Target, dTDP-fucosamine acetyltransferase: MSATHDQTSIRTATPDDVSAMLTFDAYASTDARRGQFLGESVDQQQCQVAVQSGVVIGYVVLTYSFFDYGFINLVVVAPGYQRQGIARRLLLAAEARCTTQKLFISTNQSNLPSRRLILKAGFEPSGVIENLDEQDPELVYFKRIR

Starting design, a 67-residue minibinder: QRISDLPVKDPAIYDEFQGKAKDMDEALEDYRSGEITAATFRRLLDFMIERFPSQADQLEQFGRSLQ

Folding the sequences together gives this model.
Amino acid sequence: MSATHDQTSIRTATPDDVSAMLTFDAYASTDARRGQFLGESVDQQQCQVAVQSGVVIGYVVLTYSFFDYGFINLVVVAPGYQRQGIARRLLLAAEARCTTQKLFISTNQSNLPSRRLILKAGFEPSGVIENLDEQDPELVYFKRIR
Amino acid sequence: QRISDLPVKDPAIYDEFQGKAKDMDEALEDYRSGEITAATFRRLLDFMIERFPSQADQLEQFGRSLQ
Repeated sequence: MSATHDQTSIRTATPDDVSAMLTFDAYASTDARRGQFLGESVDQQQCQVAVQSGVVIGYVVLTYSFFDYGFINLVVVAPGYQRQGIARRLLLAAEARCTTQKLFISTNQSNLPSRRLILKAGFEPSGVIENLDEQDPELVYFKRIR
Repeated sequence: QRISDLPVKDPAIYDEFQGKAKDMDEALEDYRSGEITAATFRRLLDFMIERFPSQADQLEQFGRSLQ
């Protein structure tokens, strides 16, 4: 039996979750397309949420748009709930749902916390994409899951 | 010793360096506890060396001291 501290559950997002997801998503305040993207991802059942005490506190989006392989597009955890292992649990949940043999994720070179998380989760470097952000290349990682 | 404890020679980079150095301190803890390899830690440290040329000698020396 899990320890009594495991109060967070992960489930498939529903349309009712989108407004909660947007409340802690820093990019949503500056780009209305983020809300449209999240709504579409939820409608396609490509989004899972982390819930603690009835409150949505994080989400992960898994798509199949990277050469038809699984690609973890977003992992977001509310600021008050970071450093509790929730992002890693969301990555593992996306991995468990992934239907392809290989799973990819990416982050900017300067995003040391993301790079640390991805590497600890067992992904390995798999390339670099220049020129998406000025002077901050996108690092691509992969994990073989089958 | 922590990366965020290294003296910063150029005040223009202080805030950015300190932010990234604190992130690197978390990776350093993972390395010292065995949760990541030396190679993984070095990949992260190389970003710091490339981003902050004025700190590169100190960062290289720091990385060597861990080996």

The site centres on a target helix that offers nonpolar surface at L112, P113 and L119 alongside the positive charges of R115, R116 and K120. Target residues R83, R88, Q109, S110, F123 and P125 lie around it. The binder meets this surface with two helices and the loop between them.

All structures and binding effects described here are computed, not measured. Each design is made from, and compared with, the best one so far, called the reference. At first, that is the starting design.

The first design combines D30H and E50D and is expected to be a much weaker binder. In the reference, D30 on binder helix 1 forms salt bridges with target R116 and K120, while E50 on helix 2 only grazes target Q109. The variant has no reliable pose. Losing the charge at position 30 is the likelier cause, though the changes are not tested separately.

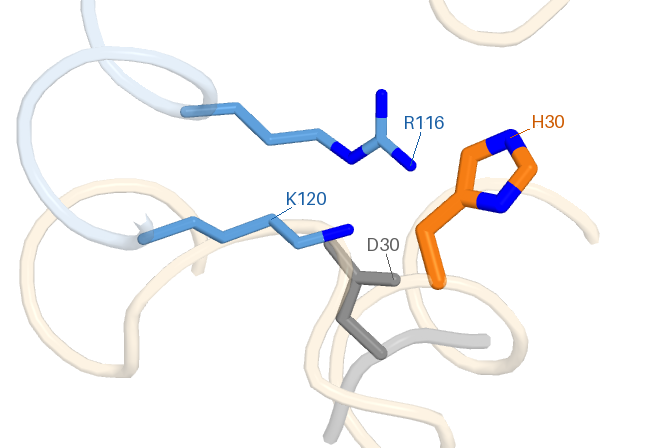
D30H laid onto the reference pose, with the old side chain gray, the new one orange, and target R116 and K120 blue. Only one of the repeated predictions is pictured each time, with dashes for its possible hydrogen bonds; the text counts only contacts that most of the models share.

With E26W, the modelled interaction gets much weaker. E26, on helix 1, lies against target R83 and R116 and pairs with their charges. The new design cannot be placed with confidence, but a bulky, neutral tryptophan could not keep those salt bridges.

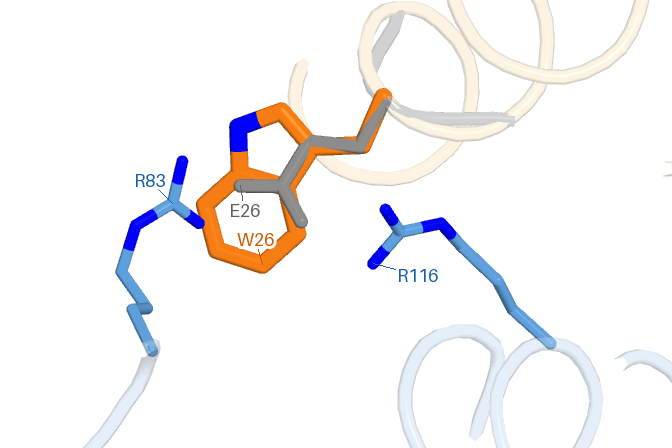
E26W overlaid on the reference pose beside target R83 and R116.

M24Y is predicted to weaken binding. The helix 1 methionine rests against target L112, and where the tyrosine would sit is uncertain. A flexible, nonpolar chain may fit against that leucine more easily than a rigid ring.

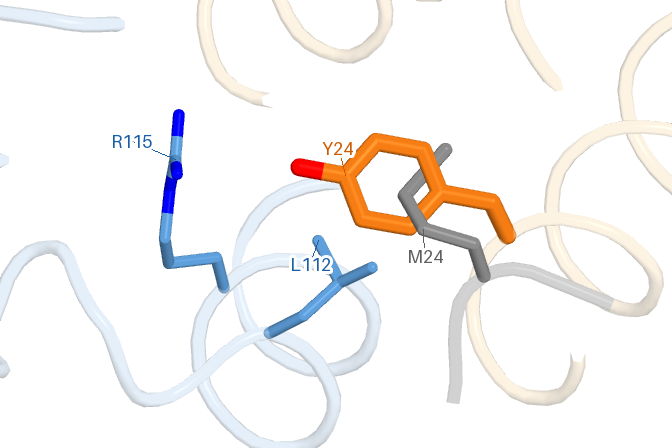
M24Y with target L112 and R115.

E35K, in the binder's loop, is expected to reduce affinity sharply. E35 makes a salt bridge with target K120. No dependable pose emerges for the variant, but reversing the charge plausibly turns attraction into repulsion.

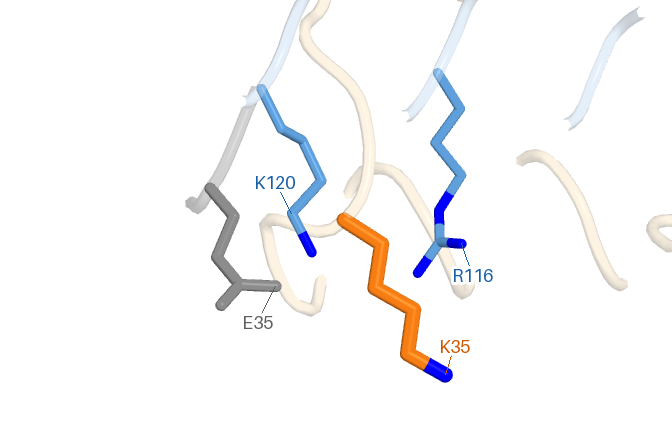
E35K laid onto the reference pose near target R116 and K120.

The M24R design is expected to be a far weaker binder. It puts a positive charge where methionine met the hydrocarbon side chain of target L112. Its placement is unresolved, although both substitutions at position 24 suggest a preference for a nonpolar side chain of moderate size.

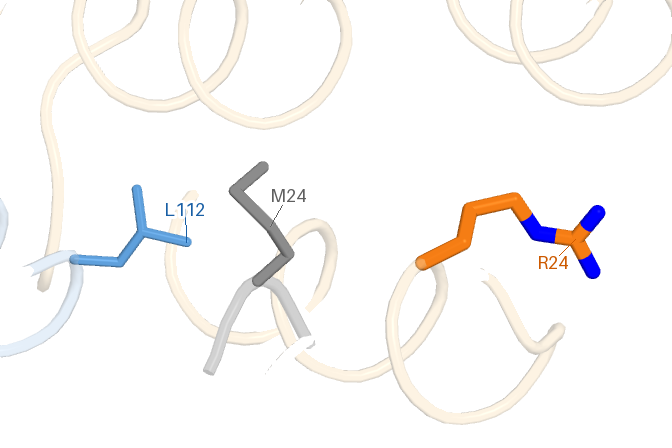
M24R superimposed on the reference pose at target L112.

Together, E35W and R43M are predicted to weaken binding. The first removes the acid that pairs with target K120, and the second replaces a helix 2 arginine that leans on target P125. With both changed and no trustworthy pose, their effects cannot be separated.

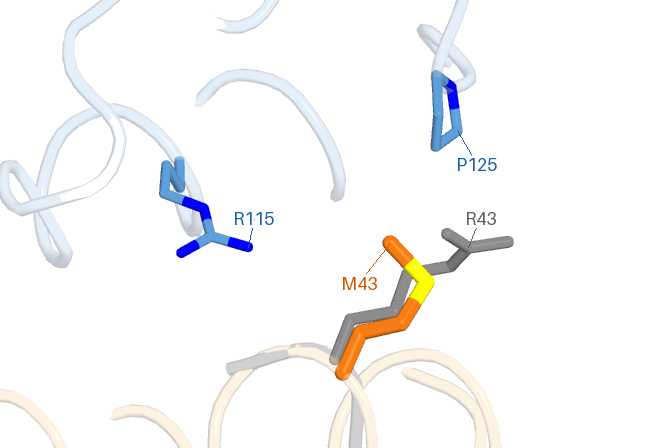
R43M overlaid on the reference pose near target R115 and P125.

When E26D is paired with D30P, the modelled interaction gets much weaker. The original acids between them engage target R83, R116 and K120; the new contacts are uncertain. Aspartate keeps its charge on a shorter chain, whereas proline removes a charge and tends to disrupt helices, making D30P the stronger suspect.

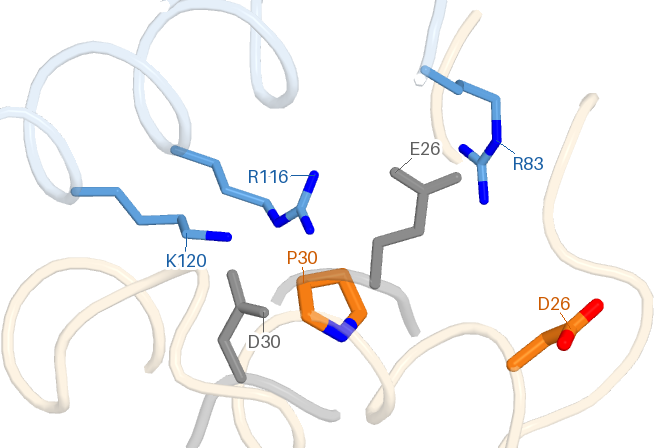
E26D and D30P laid onto the reference pose with target R83, R116 and K120.

I36E is expected to reduce affinity. The loop isoleucine only brushes target K120, so its contacts explain little, and the variant has no clear pose. An extra acid near a target lysine is not automatically helpful, perhaps because a salt bridge also needs suitable geometry.

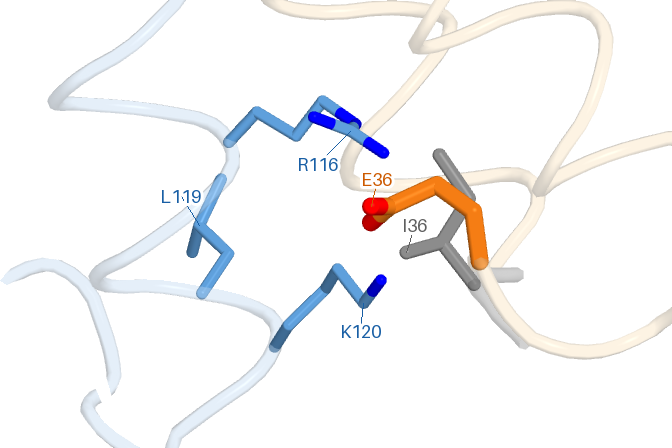
I36E superimposed on the reference pose near target R116, L119 and K120.

K20I is predicted to weaken binding. This helix 1 lysine donates a hydrogen bond to the backbone of target S110 and lies along target L112. The variant's position is uncertain, but an isoleucine side chain cannot make that bond, which may account for the loss.

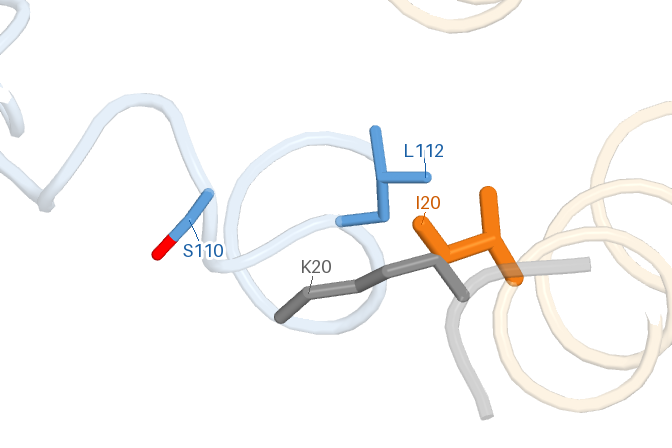
K20I with target S110 and L112.

R43S is predicted to strengthen binding greatly. The arginine's contact with target P125 gives way to a small serine that only skims target R115 and L119. Such light contacts do not explain the gain. One possibility is that removing a large, positive side chain eases crowding or repulsion near target R115. This design becomes the reference.

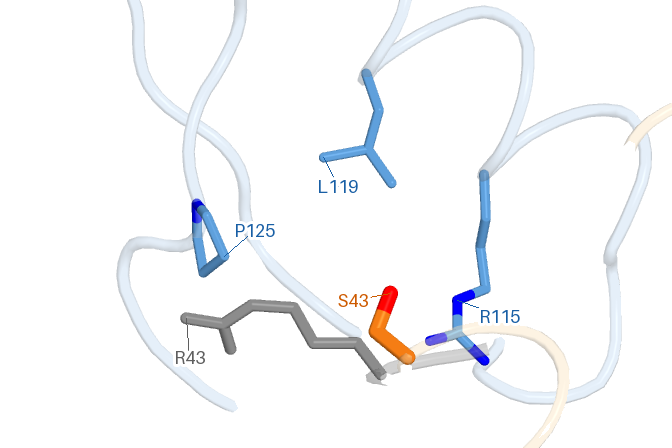
R43S with target R115, L119 and P125.

Adding E26L and E50I is expected to reduce affinity greatly. L26 still touches target R83 and R116 but forms no salt bridges, and I50 gives up the faint contact with target Q109. Binder I36 also loses its packing against target K120. The missing charge at position 26 is a likely cause, consistent with E26W, though it is not isolated here.

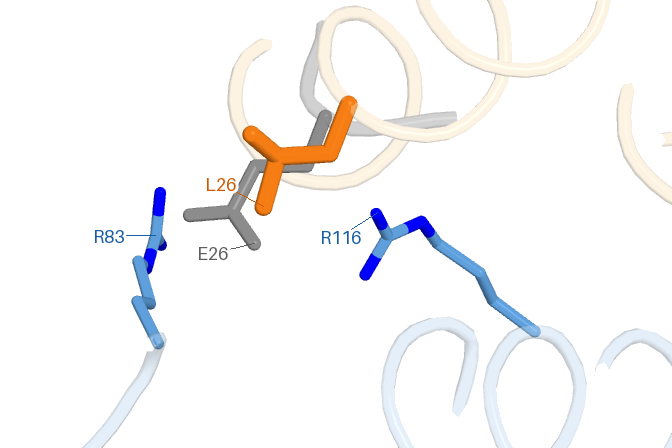
E26L with target R83 and R116.

With F47A, the modelled interaction gets far weaker. The phenylalanine on helix 2 covers target Q109, S110 and L112. The variant cannot be positioned reliably, but alanine's methyl group is presumably too small to span that patch.

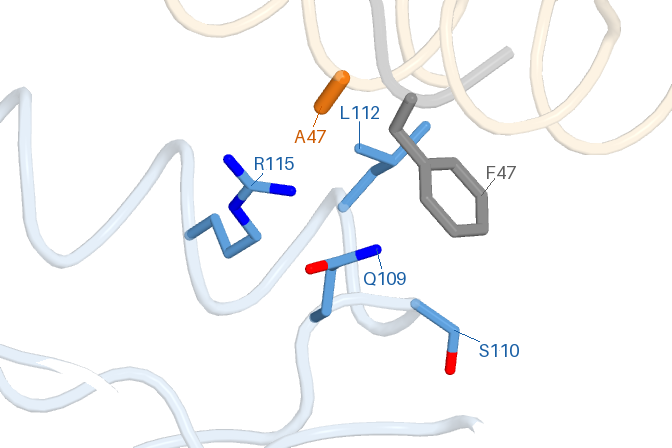
F47A with target Q109, S110, L112 and R115.

The design carrying E26D and F47Y is expected to be a stronger binder. D26 keeps the salt bridge to target R83 and still touches target R116, though without bridging to it. Y47 covers target Q109, S110 and L112 as phenylalanine did. The contacts do not reveal which change helps, and both join R43S in the new reference. The result also points to proline as the problem in the earlier E26D, D30P pair.

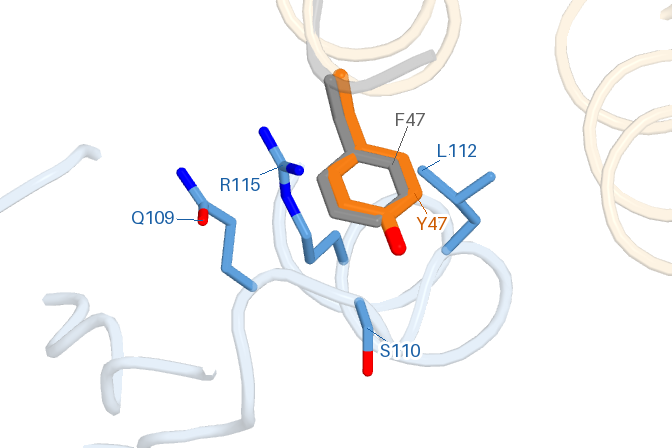
F47Y with target Q109, S110, L112 and R115.

A27V with I36T leaves predicted binding about the same. On helix 1, valine presses against target R116, which alanine hardly reached, while threonine loses the isoleucine's hold on target K120. Binder E35 also stops packing against that lysine, and a hydrogen bond from the backbone of binder S43 to target R115 disappears. Gains and losses may cancel, and neither change is kept.

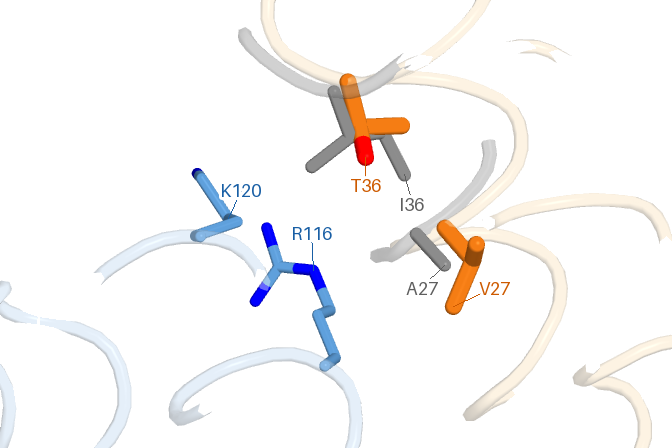
A27V and I36T with target R116 and K120.

L44V is predicted to weaken binding severely. In the reference, L44 reaches from helix 2 to target L112, R115 and R116. No convincing pose is found with valine, which is also nonpolar but is shorter and less suited to a helix, and so may leave this space poorly filled.

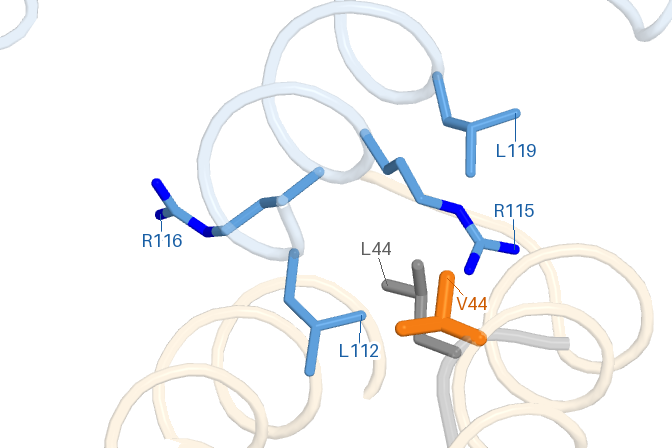
L44V with target L112, R115, R116 and L119.

T40Q is expected to enhance affinity. Glutamine on helix 2 rests against target L119, as threonine did. The new contacts appear in the binder's loop, where E35 gains a salt bridge with target R88 and I36 now meets target L119. The benefit may therefore be indirect, through a better-seated loop. The change is kept.

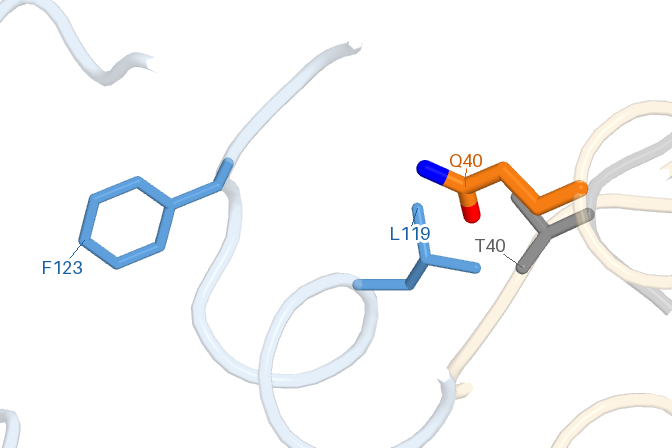
T40Q with target L119 and F123.

The best design overall carries E26D, T40Q, R43S and F47Y, and is expected to be a much stronger binder than the start.

Its sequence: QRISDLPVKDPAIYDEFQGKAKDMDDALEDYRSGEITAAQFRSLLDYMIERFPSQADQLEQFGRSLQ

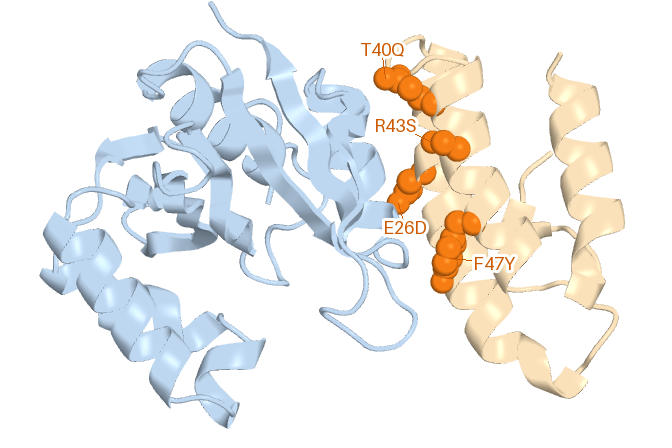
The final complex, with the target pale blue, the binder pale orange, and the side chains that differ from the start as orange spheres.

For this target, the predictions favor acids facing the positive charges and close packing along the nonpolar surface. Binder D26 pairs with target R83, D30 with target R116 and K120, and E35 with target R88. Around target L112, the favored binder residues are methionine at 24, leucine at 44, an aromatic ring at 47, and a lysine at 20 that can also bond to the backbone of target S110. Binder D23 touches this patch too, but is never varied. Near target L119, the predictions favor isoleucine at binder position 36, glutamine at 40 and a small serine at 43.

On the binder, they disfavor removing or reversing the interface acids, placing proline in helix 1, adding charge at 24 or 36, shrinking 44 or 47, and keeping arginine at 43.